An arginine on a loop of the target, a DUF2023 domain-containing protein, marked the site where a 91-residue helical minibinder was placed. All structures and binding effects described here were predicted by computation, and none was measured.

Target sequence: MNVFLHHIYEYEKGIRKLVLHTLHKKHEEFVINRLKSCDIPYIIQYLDNDRFNVFFGNELCIATLERIGNKPLNRFSPEEDFILGIMLGYDRLIQCERYLKTSNKKEKQNESFDKLRINNRKYAVNG

Starting binder sequence: MTKLEKKLKKIEKKLKEIFKYKYFGYEVQSAYSDILDLFEENGVSDDKEDEIEDALDAINLMSTSHGKAFAEEVLGIKDEKDIIKKLKKIL

In silico complex, binder last:
Amino acid sequence: MNVFLHHIYEYEKGIRKLVLHTLHKKHEEFVINRLKSCDIPYIIQYLDNDRFNVFFGNELCIATLERIGNKPLNRFSPEEDFILGIMLGYDRLIQCERYLKTSNKKEKQNESFDKLRINNRKYAVNG
Amino acid sequence: MTKLEKKLKKIEKKLKEIFKYKYFGYEVQSAYSDILDLFEENGVSDDKEDEIEDALDAINLMSTSHGKAFAEEVLGIKDEKDIIKKLKKIL
């Protein structure tokens, strides 16, 4: 629990605007009671392995997560994943690199290299 | 090499890369998830998980300089060796 309490300290000091922390279910009551007593917005996401994710932080960050929807992190699109990583305060350049890699894989899966040929065909038709 | 040893070696490699390249973010979450899966697969008791809970949770802190300082100064976690040593004692 020392790390959870330090995350609250960092949030209250403005160092983090949104925290993601994975905890065993046995800590759930303590975590929720502490967040409520501190008047900190939060979302609980239960996991299959007797653990849960808690997201807590600024109301704008929590509202953004609510709009994305309560789903496993592996179901986030590359864009949703980027938004979350930025809100969590992860290194921005690393998050950009991750986004470029994951969105490129999604693009290759959903669209053929024929999009590049479509662009070349567009030039040929127009020229 | 056993199935456990193979999986632990992969986790160790992930941790080494995270600390070497300062990939403190989603890569930390991925490594944490692999560790928890390995604990479940090998019947690691809640008591044993509690012994290193702060050390595992410290990985989540290292995306900020304040969190890294807390991990180093309060929890004694400076690099992946501090975590790998604890994992090997439990597994």

In the starting model, this arginine, Arg16, hydrogen-bonded to binder Ser63 and Thr64. Glu49 and Asp50, on the binder's third helix, formed salt bridges with target Arg51 and Lys26, respectively. Each variant was made from, and compared with, the best design so far.

Mutating Gly67 to His, in the binder's fourth helix, gave a variant expected to be a weaker binder. The glycine backbone had hydrogen-bonded to target Glu10, whereas the histidine lay against target His6 and bonded to both Glu10 and Arg16. These added contacts did not explain the result, and the starting design was retained.

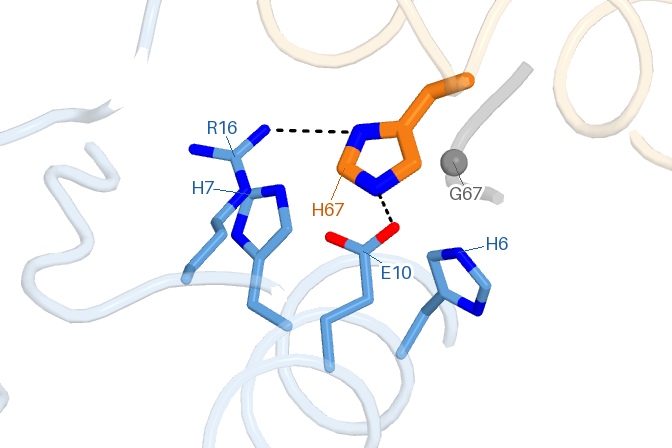
Gly67 to His, with the old residue in gray, the new one in orange, and target His6, His7, Glu10 and Arg16 in blue. In every panel, a dashed line is a polar contact in that particular model; a bond that most other predictions lack is treated as absent in the text.

With Tyr26 to Lys, in the second helix, the design was expected to be a stronger binder. The tyrosine had rested against target Asp81, Leu84 and Arg98, bonding to the Asp81 backbone. The lysine reached target Leu73 and Asn74 and formed a salt bridge with Asp81, a charge pairing that may account for the gain. This variant became the best design so far.

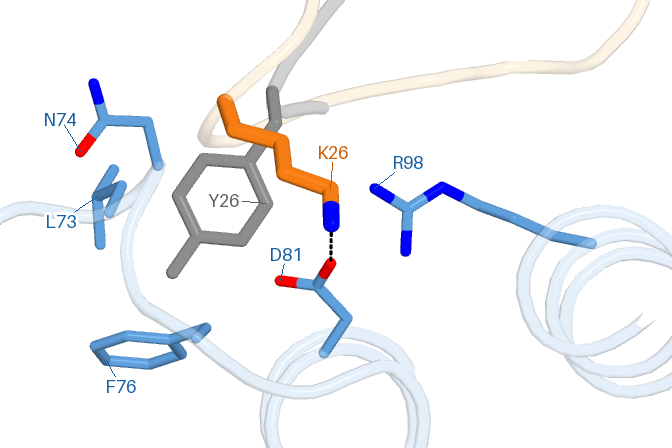
Tyr26 to Lys near target Leu73, Asn74, Asp81 and Arg98, with the old binder laid onto the new pose.

Asp57 to Leu, in the third helix, was expected to make a weaker binder. Leucine still touched target Val3 and His21 but could not reproduce the aspartate's hydrogen bond to His21, suggesting that this spot suited a polar group. The binder also shifted, losing its salt bridges to target Asp81 and Arg51.

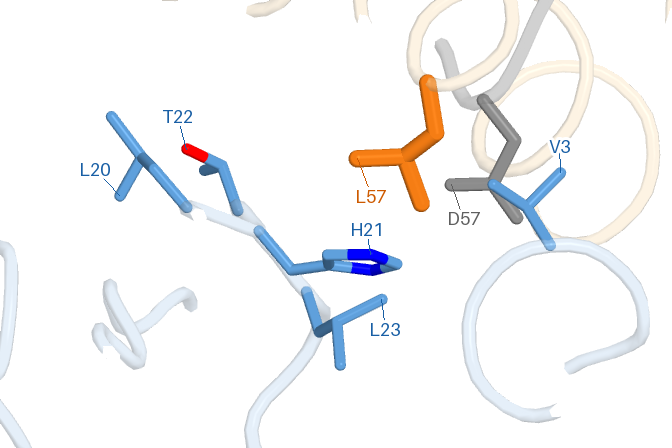
Asp57 to Leu beside target Val3, His21 and Thr22.

A much weaker binder was expected from Ser63 to Glu, at the end of the third helix. Serine had only grazed target Tyr90. Glutamate settled against that ring, while neighboring binder Thr64 lost contact with it. A longer, charged side chain may have been hard to accommodate here.

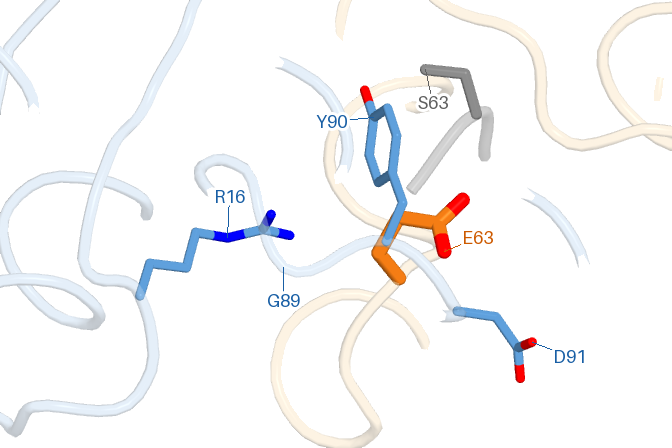
Ser63 to Glu near target Arg16, Tyr90 and Asp91, with the old binder laid onto the new pose.

The variant combining Asp54 to Glu and Ser63 to Glu, both in the third helix, was expected to be a much weaker binder. Asp54 had lacked a steady partner, but Glu54 reached target Asn2 and Val3, while Glu63 met target Tyr90 and bonded to the Asp91 backbone. Since Glu63 alone had fared similarly, it was the likelier liability.

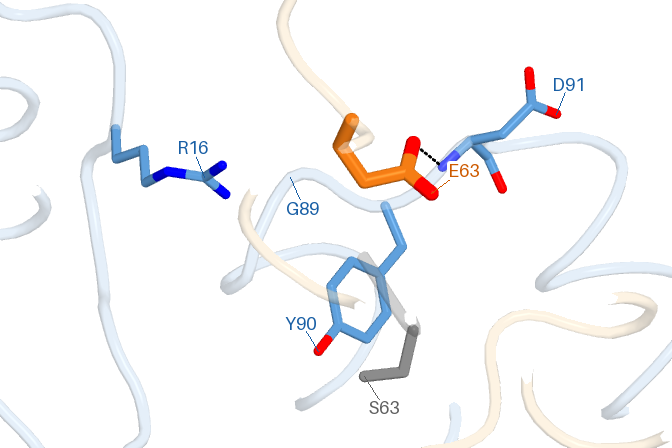
Ser63 to Glu in the double variant, near target Arg16, Tyr90 and Asp91, with the old binder superimposed on the new pose.

Changing Tyr21 to Asn, in the first helix, was expected to yield a much weaker binder. The ring had lain against target Glu97, whereas the shorter amide merely brushed Ile94. Binder Lys26 also lost its salt bridge to target Asp81, so the ring may have helped to seat this end of the interface.

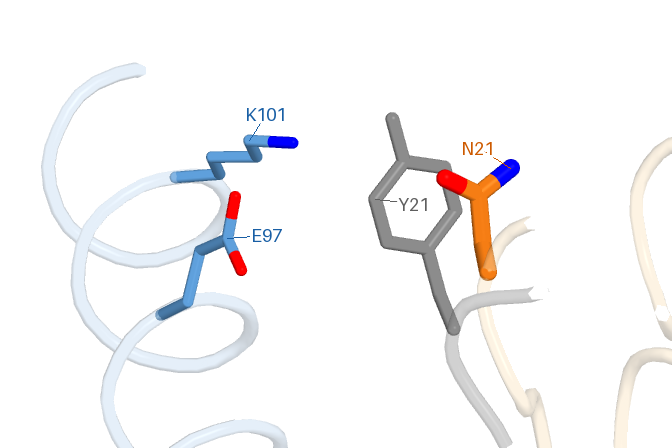
Tyr21 to Asn beside target Glu97 and Lys101.

Leu36 to Phe, in the second helix, produced what was expected to be a weaker binder. Both side chains contacted target Arg51, but the pose moved, and binder Phe24 came away from target Leu84, Gly85 and Leu88. The extra bulk may have disturbed packing elsewhere without adding a partner of its own.

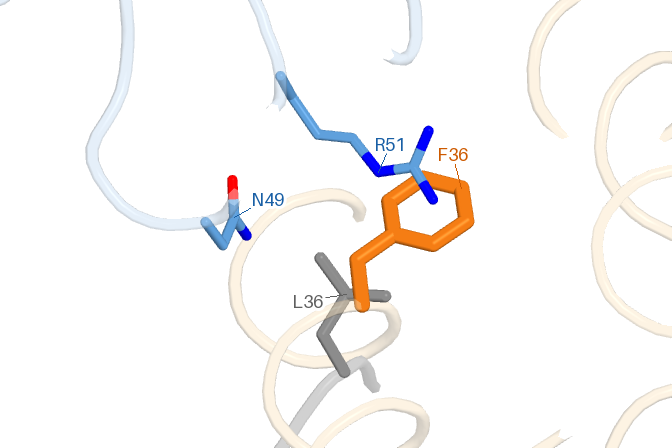
Leu36 to Phe beside target Asn49 and Arg51.

The Ser63 to Asn variant was expected to be a weaker binder. The serine's faint touch on target Tyr90 gave way to no stable contact, and binder Phe24 lost Tyr90 too. Together with the glutamate result, this suggested a preference for a small residue at position 63.

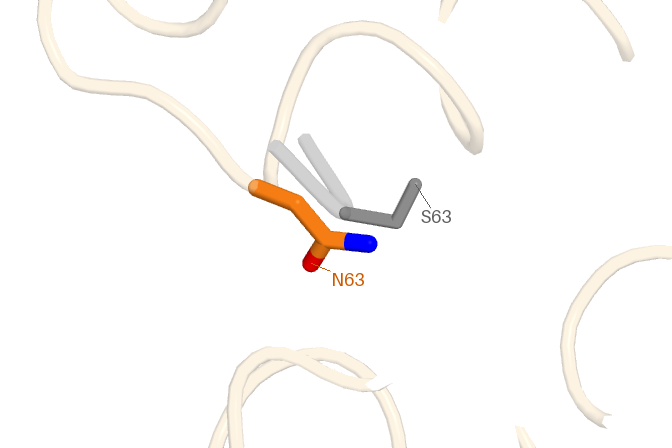
Ser63 to Asn, with no target residue close enough to be drawn.

Phe24 to Leu, in the loop after the first helix, was expected to give a much weaker binder. Phenylalanine had nestled among target Leu84, Gly85, Leu88, Tyr90, Gln95 and Arg98. Leucine picked up Asp81 but lost both target leucines and Gln95. Although hydrophobic, it apparently could not fill this pocket as the broad aromatic ring did.

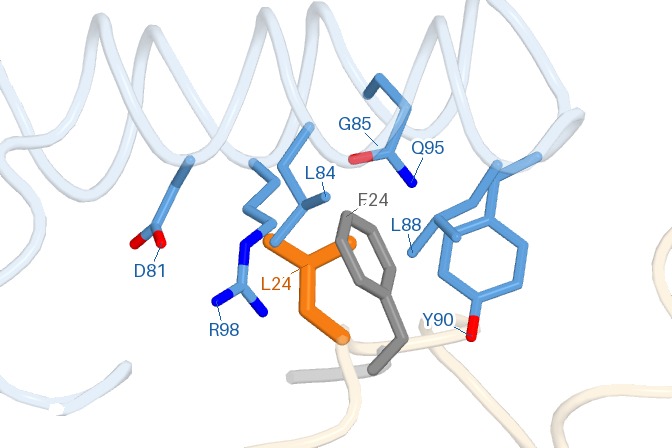
Phe24 to Leu among target Asp81, Leu84, Gly85, Leu88, Tyr90, Gln95 and Arg98.

For Lys86 to Leu, in the fifth helix, the expectation was a weaker binder. Neither residue touched the target consistently, so direct contacts offered no explanation. Changes appeared elsewhere, including loss of the hydrogen bond between binder Gln29 and target Thr22.

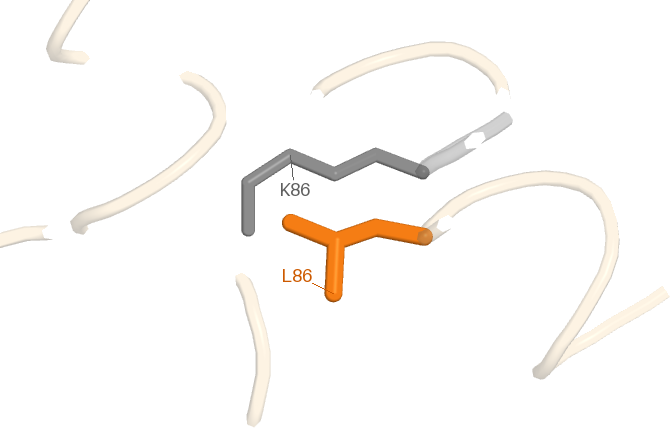
Lys86 to Leu, with no target residue near enough to show.

Together, Tyr21 to Val and Asp50 to Gly were expected to make a much weaker binder. Valine gave up the tyrosine's contact with target Glu97 and only skimmed Ile94 and Gln95, while glycine removed the salt bridge to target Lys26. The pose shifted, and binder Phe24 lost part of its pocket. Glycine can also destabilize a helix, but the effects of the two mutations could not be separated.

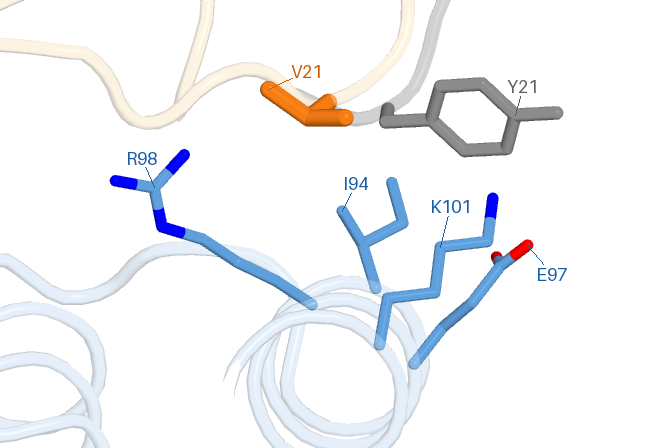
Tyr21 to Val near target Ile94, Glu97, Arg98 and Lys101.

Pairing Asp57 to Glu with Thr64 to Tyr was expected to give a weaker binder. Glu57 kept the hydrogen bond to target His21 and added one to the Thr22 backbone. Tyr64, in the loop after the third helix, retained contact with target Tyr90 and bonded to Glu10 and Arg16. The binder moved, however, and its Glu49 lost the salt bridge to target Arg51, so the larger residues may have gained local contacts at the expense of overall fit.

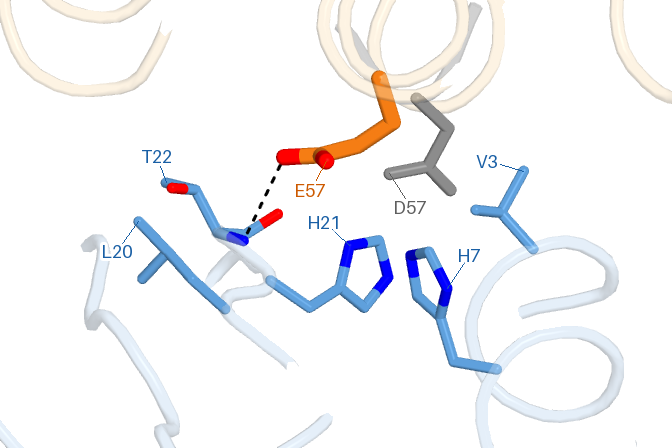
Asp57 to Glu beside target Val3, His7, His21 and Thr22.

With Glu49 to Ala, in the third helix, a weaker binder was expected. Glutamate had rested on target His24 and paired with Arg51, which alanine scarcely reached. The missing charge probably mattered, and a new salt bridge from binder Asp47 to target Lys26 did not appear to compensate.

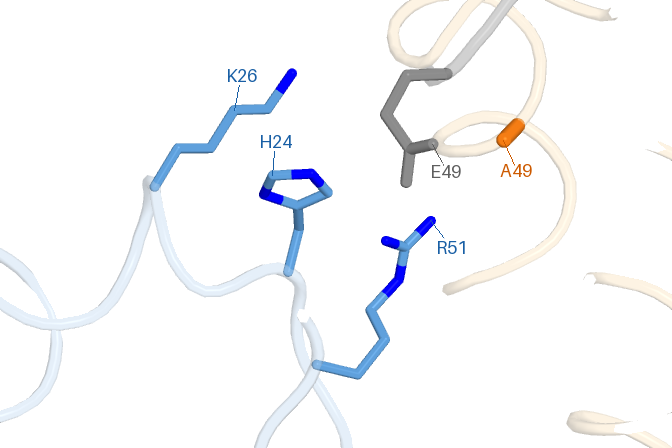
Glu49 to Ala near target His24, Lys26 and Arg51.

The variant carrying Asp54 to Glu and Asp57 to Asn was expected to be a stronger binder. Where Asp54 had made no lasting contact, the longer glutamate hydrogen-bonded to the backbone of target Met1, Asn2 and Val3. A carboxylate generally suits the exposed amide groups at the start of a helix. Asn57 stayed beside target Val3 and His21, exchanging the His21 hydrogen bond for one to the Thr22 backbone. Neither mutation was tested alone, and both were carried forward in the new best design so far.

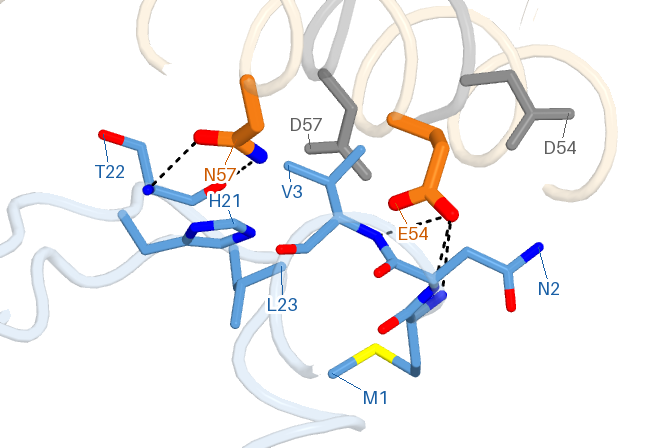
Asp54 to Glu and Asp57 to Asn beside target Met1, Asn2, Val3, His21 and Thr22.

Introducing Gly25 to Ile along with Asn57 to Thr was expected to produce a much weaker binder. In the loop after the first helix, glycine had made only glancing contacts, whereas isoleucine pressed against target Leu20, Leu73, Leu84 and Leu88. Threonine remained on target Val3 and His21 but lost the bond to the Thr22 backbone. That loss, reduced loop flexibility, or both could have outweighed the added hydrophobic contact.

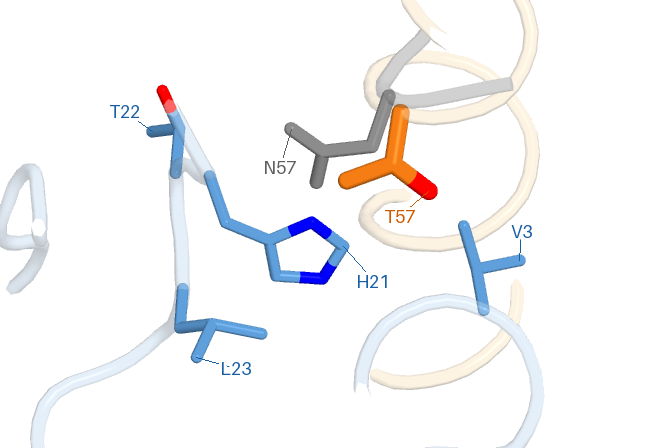
Asn57 to Thr beside target Val3, His21, Thr22 and Leu23.

A much weaker binder was expected from Leu75 to Trp, in the fourth helix. Leucine had lightly touched target Val3, and with tryptophan the binder could not be placed reliably on the target. The large ring may not have fitted, but there were no dependable contacts to support that explanation.

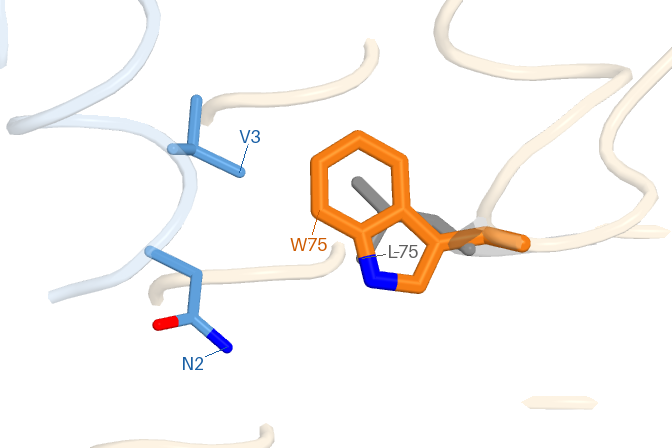
Leu75 to Trp near target Asn2 and Val3.

Lys22 to Gly, in the loop after the first helix, was expected to make a stronger binder. Lysine had leaned on target Ile94, while glycine only brushed Tyr90. The gains lay nearby: binder Tyr21 took up the Ile94 contact, and binder Glu17 and Lys20 formed salt bridges with target Lys101 and Glu97, respectively. Glycine's backbone freedom may have let the first helix settle closer. This variant became the best design so far.

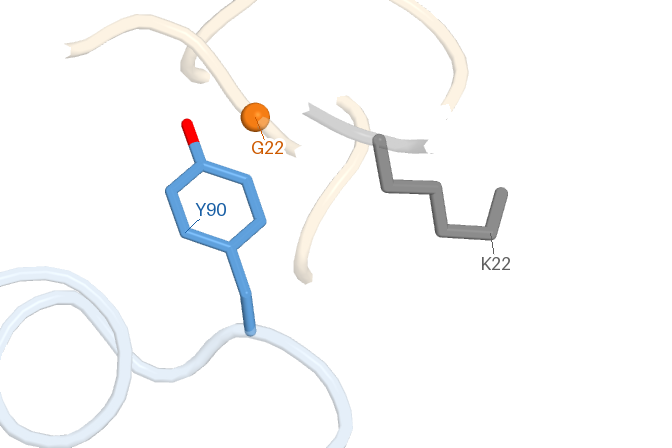
Lys22 to Gly near target Tyr90, with the old binder laid onto the new pose.

After mutation of Asn60 to Met, in the third helix, the design was expected to be a much weaker binder. Asparagine had touched target His7 and hydrogen-bonded to Tyr90 and the Leu20 backbone. Methionine kept the main-chain bond to target Arg16 and lay against Leu20, but replaced neither side-chain bond, which probably explained much of the cost. The first helix also lost its new salt bridges.

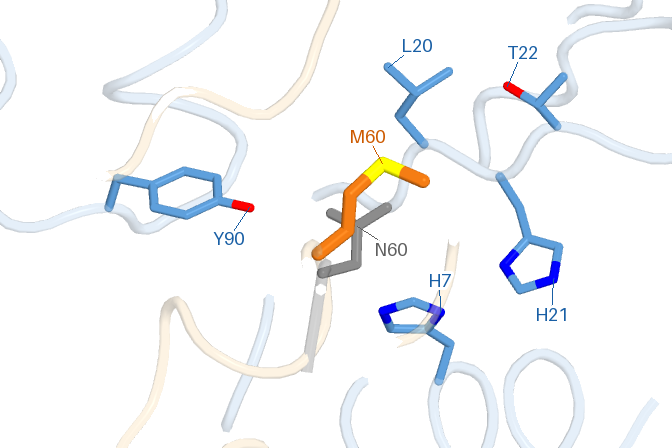
Asn60 to Met among target His7, Leu20, His21, Thr22 and Tyr90.

Ala58 to Ser, also in the third helix, was expected to leave binding about the same. Both small residues made only marginal contact with target Val3, and the hydroxyl found no partner on the target. The mutation was not kept.

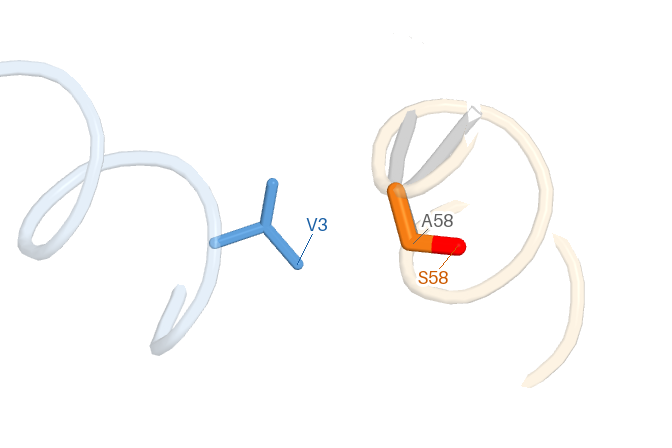
Ala58 to Ser beside target Val3.

The best design overall carried Lys22 to Gly, Tyr26 to Lys, Asp54 to Glu and Asp57 to Asn. It was expected to be a much stronger binder than the starting design, and its interface was modelled with confidence.

Final binder sequence: MTKLEKKLKKIEKKLKEIFKYGYFGKEVQSAYSDILDLFEENGVSDDKEDEIEEALNAINLMSTSHGKAFAEEVLGIKDEKDIIKKLKKIL

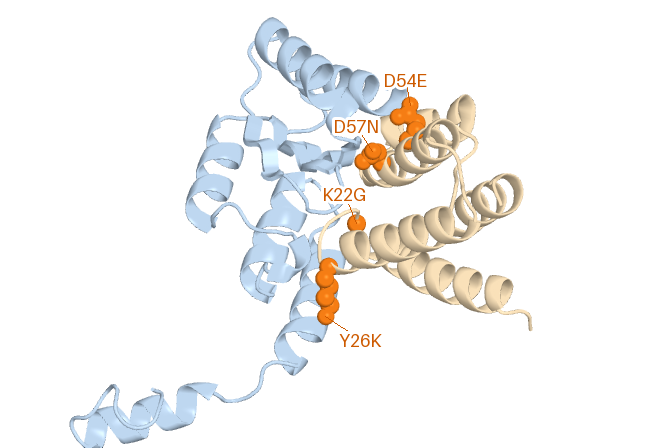
The final complex, with the target in pale blue, the binder in pale orange, and side chains that differ from the start as orange spheres.

For this target, the predictions favored an aromatic anchor combined with a largely polar helical face. Binder Phe24 filled the pocket lined by target Leu84, Leu88 and Tyr90, supported by an aromatic residue at binder position 21 and glycine at 22. Lysine was preferred to tyrosine at 26, although its salt bridge to target Asp81 was absent from the final model, where it contacted Asn74. Along the third helix, the favored pattern was an acid at 49 for target Arg51, glutamate at 54 for the target's N-terminal backbone together with asparagine at 57 for His21 and Thr22, and asparagine at 60 for target Leu20 and Tyr90.

The predictions disfavored shrinking the binder's aromatic residues at 21 and 24, placing hydrophobic side chains at 57 or 60, and adding bulk at 36, 63, 67 or 75. Extra local contacts were an unreliable guide, since several variants gained them and were still expected to be weaker binders.